User: The target is a DUF3783 domain-containing protein from Megamonas.

Target sequence: MKKNIQEMILLYNFTDELRLMEIKTLLEAMKIKVITVDKEEHYQKIGYLFGLKGFNKVQPTNEEVLNFEYELMMFHNFTKPRLDNVLKAMREKNLQVPICKAVVTTFNRFWSIARVCHALEKEHLAMQKQDA

Starting minibinder sequence: SPRADYEALLPFQDMLKGAKDKKDDIEFYKDVTEEFIVALQKKNKKFSKEFEKLLKQLDKASSIKDIKKTLSDLIKLQEEIMAAQ

Structure prediction before any mutation:
Amino acid sequence: MKKNIQEMILLYNFTDELRLMEIKTLLEAMKIKVITVDKEEHYQKIGYLFGLKGFNKVQPTNEEVLNFEYELMMFHNFTKPRLDNVLKAMREKNLQVPICKAVVTTFNRFWSIARVCHALEKEHLAMQKQDA
Amino acid sequence: SPRADYEALLPFQDMLKGAKDKKDDIEFYKDVTEEFIVALQKKNKKFSKEFEKLLKQLDKASSIKDIKKTLSDLIKLQEEIMAAQ
Repeated sequence: MKKNIQEMILLYNFTDELRLMEIKTLLEAMKIKVITVDKEEHYQKIGYLFGLKGFNKVQPTNEEVLNFEYELMMFHNFTKPRLDNVLKAMREKNLQVPICKAVVTTFNRFWSIARVCHALEKEHLAMQKQDA
Repeated sequence: SPRADYEALLPFQDMLKGAKDKKDDIEFYKDVTEEFIVALQKKNKKFSKEFEKLLKQLDKASSIKDIKKTLSDLIKLQEEIMAAQ
């Protein structure tokens, strides 16, 4: 079959260690490769973090720690139904699904994690303002 | 946005500077370049014929040099799109 297609999920800014381990355990039980990223790697390209071909490690910045308050969950190599199954499985285990979610695209794999976070935060805040 | 899309092309262009003329690498970088062209074509339907010309050019590419040329032309087209808005 297609055994070289590996579903992968990146988890960034999960500060509750027990919550992180419960989510990781669930995802690994579903045969999903889990990538956890330290807060200080905010400058790093998504493609490098996922281990995609052609990406080299980018040098760290010395000036700024990302002030992103949300948990980030990124999906790679998922079909829509399979992605929905992951979210459903989390809800069934009373694991709150993060607000900030994205799939890896041709474009955003070249972005830093900070840039993805900024785009998703801006999107989330715009939705809240629309409700006001 | 057209600008955010453009800013993804530049790091990909840098990635190609390290690419070698190996069959597997040529196939890989052709695939990635095609993905960019197809995605940008869908976002910029007014320029669909220009993107089709790039796809035909890419199909003939047989070296990293050929792929770099197609990517350079794609970057120019994206710059034109940004200027037209």

Every structure and outcome here comes from computational prediction, not from an assay.

In the first trial, binder M15, which lies in helix 1 against target G54, F55 and F110, becomes histidine. How would M15→H change engagement with the target?

Advisor: It is predicted to weaken engagement. H15 still meets F55 and F110 and hydrogen-bonds to the G54 backbone. Binder V32 gains contact with F110, but binder D5 leaves target F107, and binder E7 loses its salt bridge to target R115. Flexible, nonpolar methionine probably suits this aromatic patch better, and it stays.

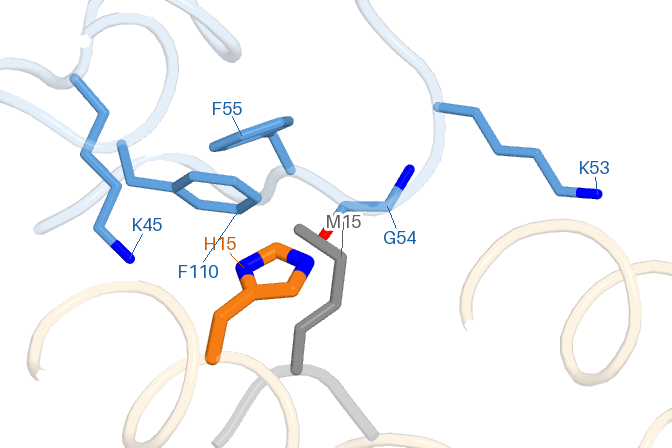
M15→H, with the old side chain in gray, the new one in orange, and target K45, K53, G54, F55 and F110 in blue. These views use one predicted model apiece and draw its polar contacts as dashes; only those that persist from model to model count as bonds in the text.

User: Binder D5 rests on target F107, and binder F36, in helix 2, on T106, F107 and F110. Do D5→F and F36→R together improve complementarity?

Advisor: No, predicted binding is far worse, and the binder cannot be placed reliably. Burying a charge among aromatic rings is a plausible cause, though the trial does not separate the two substitutions.

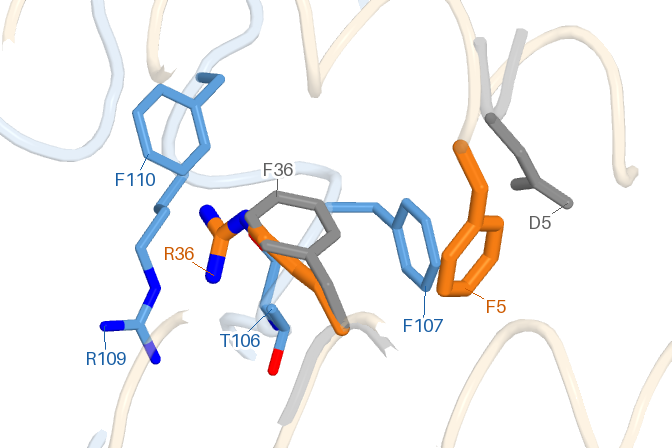
D5→F and F36→R, overlaid on the earlier design's pose, with target T106, F107, R109 and F110.

User: Suppose F36→Y alone were introduced at that same patch. What would happen to binding?

Advisor: It would probably weaken greatly. No dependable binding arrangement emerges, although tyrosine adds only a hydroxyl. The site may lack the room or a hydrogen-bond partner for that group.

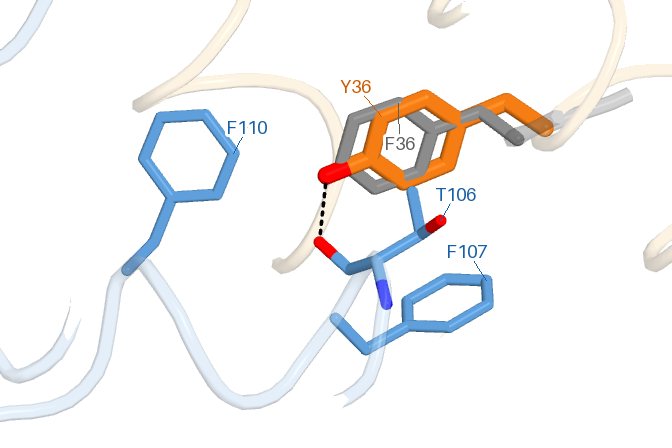
F36→Y beside target T106, F107 and F110.

User: In helix 2, binder D24 grazes target K53, while D25 forms a salt bridge with it. How would D24→S with D25→T change engagement?

Advisor: Predicted engagement falls sharply, leaving the new contacts uncertain. The pair removes the negative charges beside K53, which may explain the loss, but neither substitution can be blamed alone.

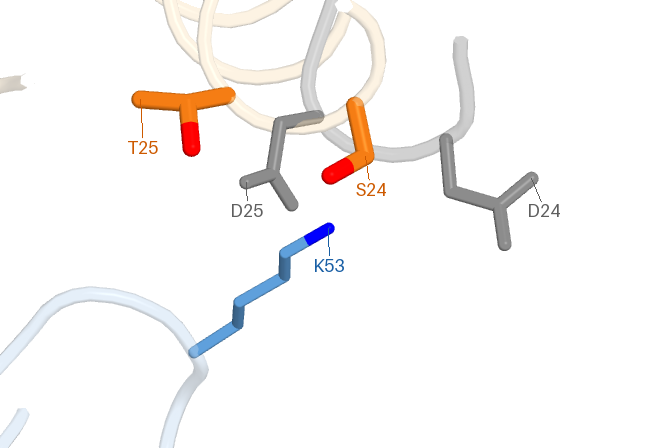
D24→S and D25→T beside target K53.

User: Binder A8 touches target F107, and binder E35 lies against target T106 and hydrogen-bonds to it. Do A8→I and E35→A improve the fit?

Advisor: No, modelled binding is much worse, with no trustworthy placement of the binder. Isoleucine may crowd F107, the hydrogen bond may be missed, or both.

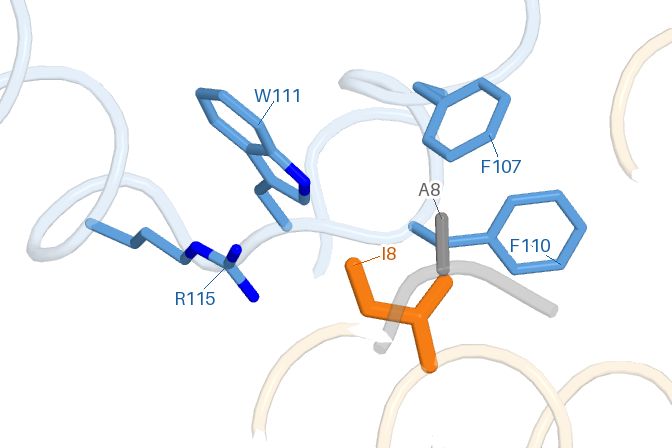
A8→I beside target F107, F110, W111 and R115.

User: Binder A39, in helix 2, also touches target F107. Suppose A39→I were introduced. What would happen?

Advisor: Binding would probably weaken. I39 still contacts F107, so the contacts do not explain the drop; a bulky, branched side chain may simply fit less comfortably. The starting sequence remains the best design so far.

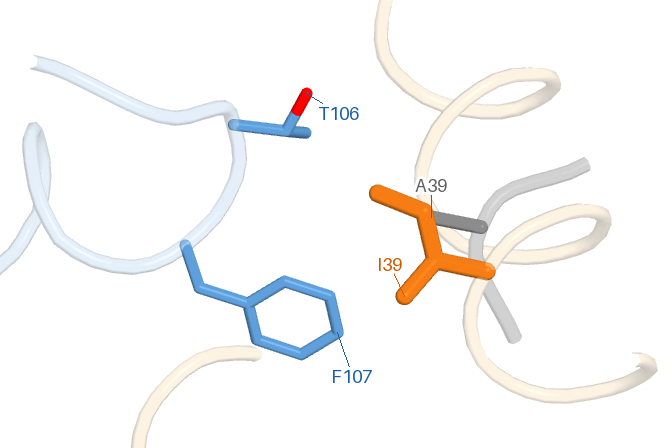
A39→I beside target T106 and F107.

User: In helix 2, binder F28 leans on target K53, and binder V32 just reaches target T106. How would F28→R with V32→Q change engagement?

Advisor: It is predicted to weaken severely, and the binder's position becomes uncertain. Arginine could repel K53, and glutamine adds polarity near the hydrophobic contacts, but their separate effects are unknown.

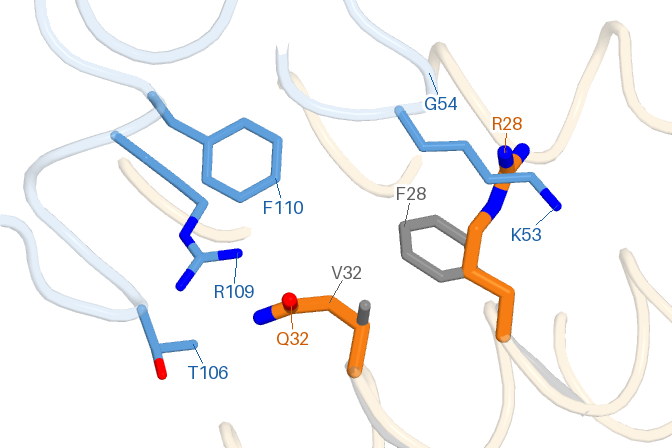
F28→R and V32→Q, overlaid on the earlier design's pose, with target K53, G54, T106, R109 and F110.

User: Binder P11, in helix 1, sits against target F110. Does P11→E improve complementarity?

Advisor: Yes, predicted binding improves. E11 keeps the F110 contact and forms a salt bridge with target K45, while binder A8 now reaches F110 too. A negative charge near the lysine probably helps, and replacing proline may steady the helix. This becomes the best design so far.

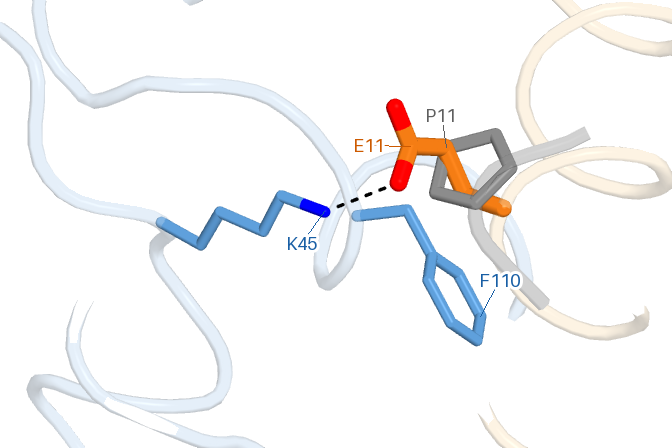
P11→E beside target K45 and F110.

User: Binder A4, in helix 1, only brushes target W111 and R115, while binder F28 rests on target K53. Suppose A4→S and F28→H were added. What would happen to binding?

Advisor: It would likely improve. S4 hydrogen-bonds to R115, and H28 keeps a ring against K53. The new hydrogen bond is one possible reason, but the gain belongs to the pair. Both are carried forward with E11.

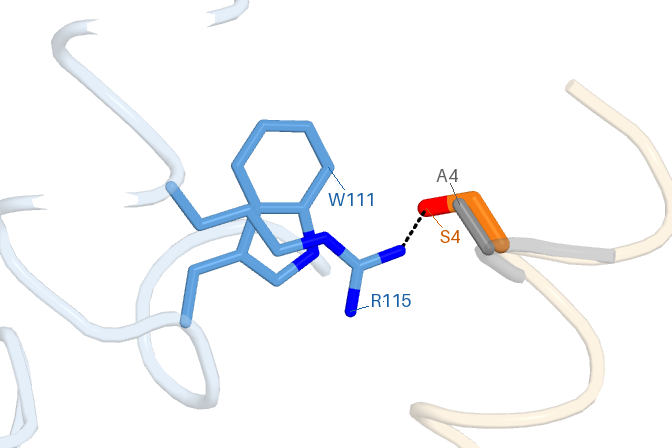
A4→S beside target W111 and R115.

User: Binder A8 now touches target F107 and F110. How would A8→V change engagement?

Advisor: It strengthens predicted engagement. V8 meets the same rings and probably fills the space beside them more fully. The gain comes despite the loss of salt bridges from binder E7 to target R115 and from binder E35 to target R109. V8 joins the best design so far.

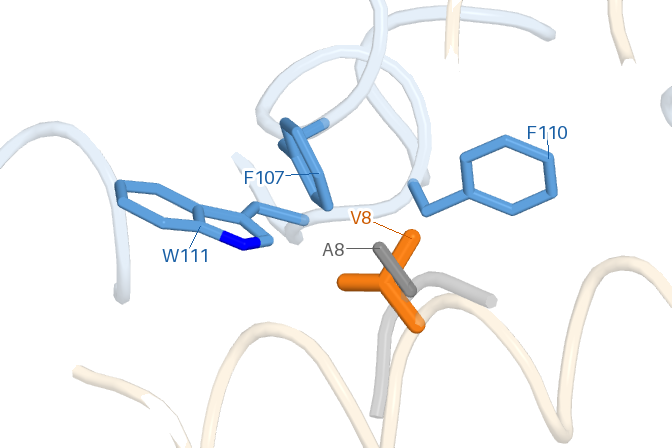
A8→V beside target F107, F110 and W111.

User: Binder D5 lies against target F107. Does D5→I improve complementarity there?

Advisor: No, computed binding worsens. I5 still touches F107, but binder V8 and L40 lose that ring, and binder F36 loses target F110. Although a hydrophobic side chain seems a natural partner for phenylalanine, this one may disturb the surrounding packing. D5 stays.

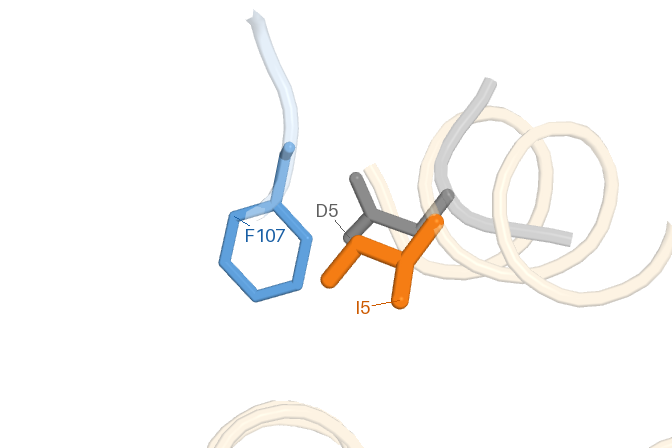
D5→I beside target F107.

User: Binder E11 pairs with target K45 and contacts F110. Suppose E11→D shortened it. What would happen to binding?

Advisor: Probably little change at all. D11 keeps the F110 contact without the salt bridge, suggesting that the bridge itself is dispensable. A nearby negative charge, or the absence of proline, may matter more. E11 is retained.

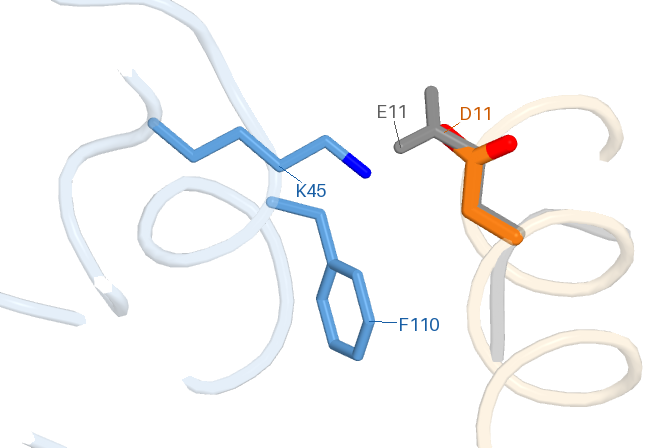
E11→D beside target K45 and F110.

User: Binder D25 makes a salt bridge with target K53. How would D25→E change engagement?

Advisor: It leaves predicted engagement about the same. E25 hardly reaches K53, but binder D24 takes over the salt bridge, apparently compensating. That fits the large loss seen when both acids are replaced together. The best design so far keeps D25.

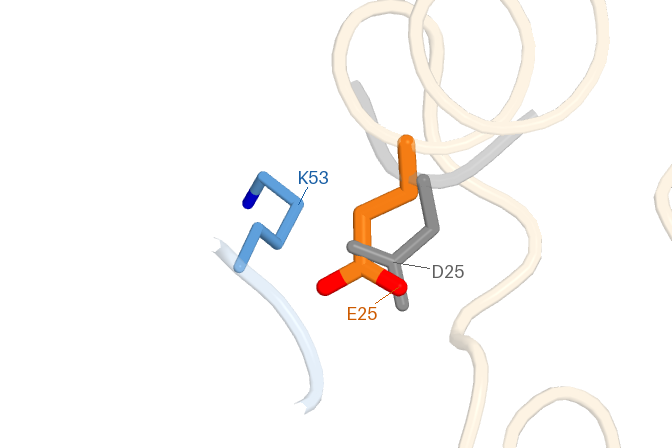
D25→E beside target K53.

User: Back at binder E11, with its contacts to target K45 and F110, does E11→Y improve the fit?

Advisor: No, binding is expected to worsen. Y11 lies against both residues but cannot form a salt bridge. Since aspartate manages without that bridge, the likelier costs are the missing charge or the ring's bulk.

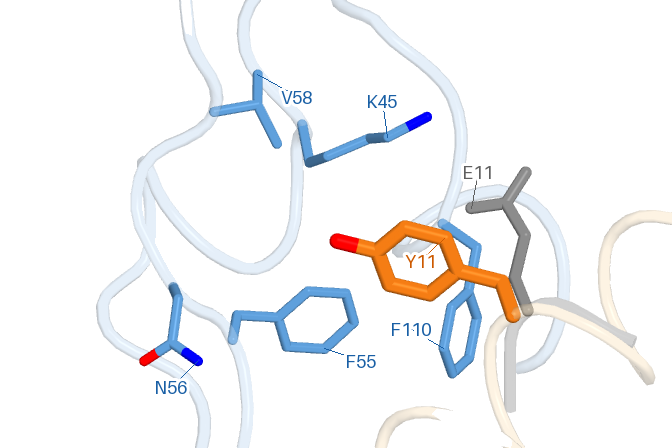
E11→Y beside target K45, F55, N56, V58 and F110.

User: Binder F12, in helix 1, contacts target F110, and binder F36 spans target T106, F107 and F110. Suppose F12→H and F36→L were introduced. What would happen?

Advisor: Binding would probably weaken a great deal. H12 stays on F110 and hydrogen-bonds to the T106 backbone. L36 touches T106 and F107 but misses F110, and binder E35 loses its hydrogen bond to T106. Poorer hydrophobic coverage of F110 may be responsible, with either substitution contributing. Neither is kept.

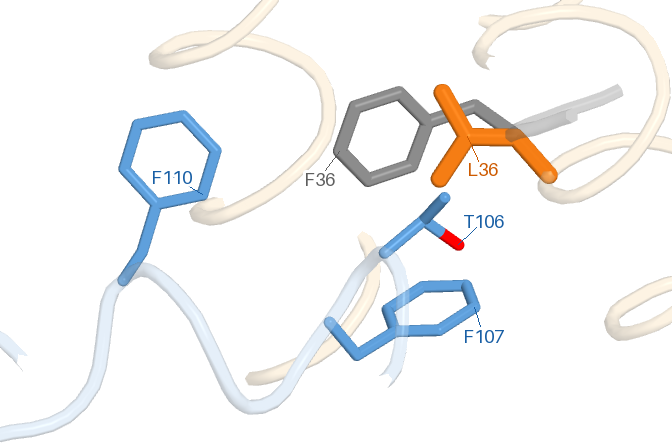
F36→L beside target T106, F107 and F110.

User: With binder D5 on target F107 and binder F36 on that same central patch, how would D5→N with F36→M change engagement?

Advisor: Predicted engagement is essentially unchanged. N5 touches F107, and M36 reaches T106, F107 and F110. Asparagine resembles aspartate in shape, and flexible methionine seems able to cover the patch without a ring, though opposing effects could be cancelling out. The pair is not carried forward.

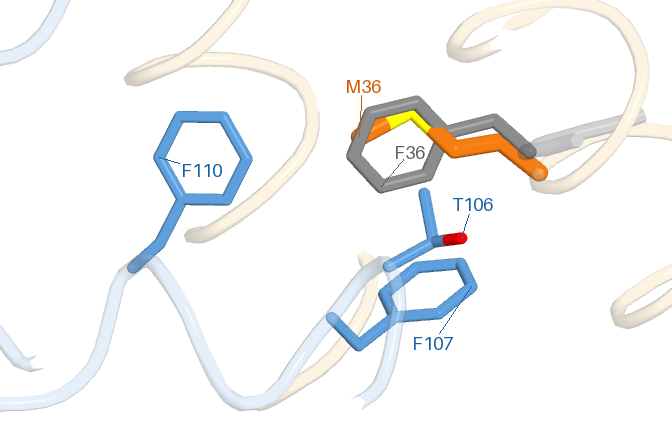
F36→M beside target T106, F107 and F110.

User: Which design is best overall?

Advisor: The one combining A4→S, A8→V, P11→E and F28→H. It is predicted to bind far better than the starting design, and its interface is modelled with confidence.

Final sequence: SPRSDYEVLLEFQDMLKGAKDKKDDIEHYKDVTEEFIVALQKKNKKFSKEFEKLLKQLDKASSIKDIKKTLSDLIKLQEEIMAAQ

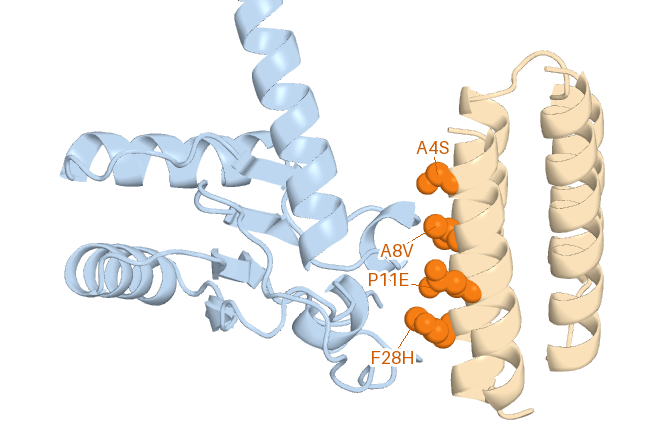
The whole final complex, with the target in pale blue, the binder in pale orange, and side chains that differ from the start as orange spheres.

User: What does this target want from a binder?

Advisor: The predictions favor close hydrophobic packing around target F107 and F110, supplied by binder V8, F12, F36, A39 and L40, with M15 extending it to target G54 and F55. Size matters: valine beats alanine at binder position 8, whereas alanine beats isoleucine at 39. Position 36 appears to need a nonpolar side chain that spans the patch, either phenylalanine or, alongside N5, methionine.

Around that core, they favor polar partners: an acid at binder position 11 near target K45, and another at 24 or 25 for target K53. Binder S4 by target R115 and binder H28 on K53 are favored as a pair. Binder E35 hydrogen-bonds to target T106, though its individual value is untested.

They argue against tyrosine at binder positions 11 or 36, histidine at 15, isoleucine at 5 and proline at 11. Judging from paired substitutions, it is also best to avoid arginine at 28 or 36, combining H12 with L36 or I8 with A35, and removing both acids beside target K53.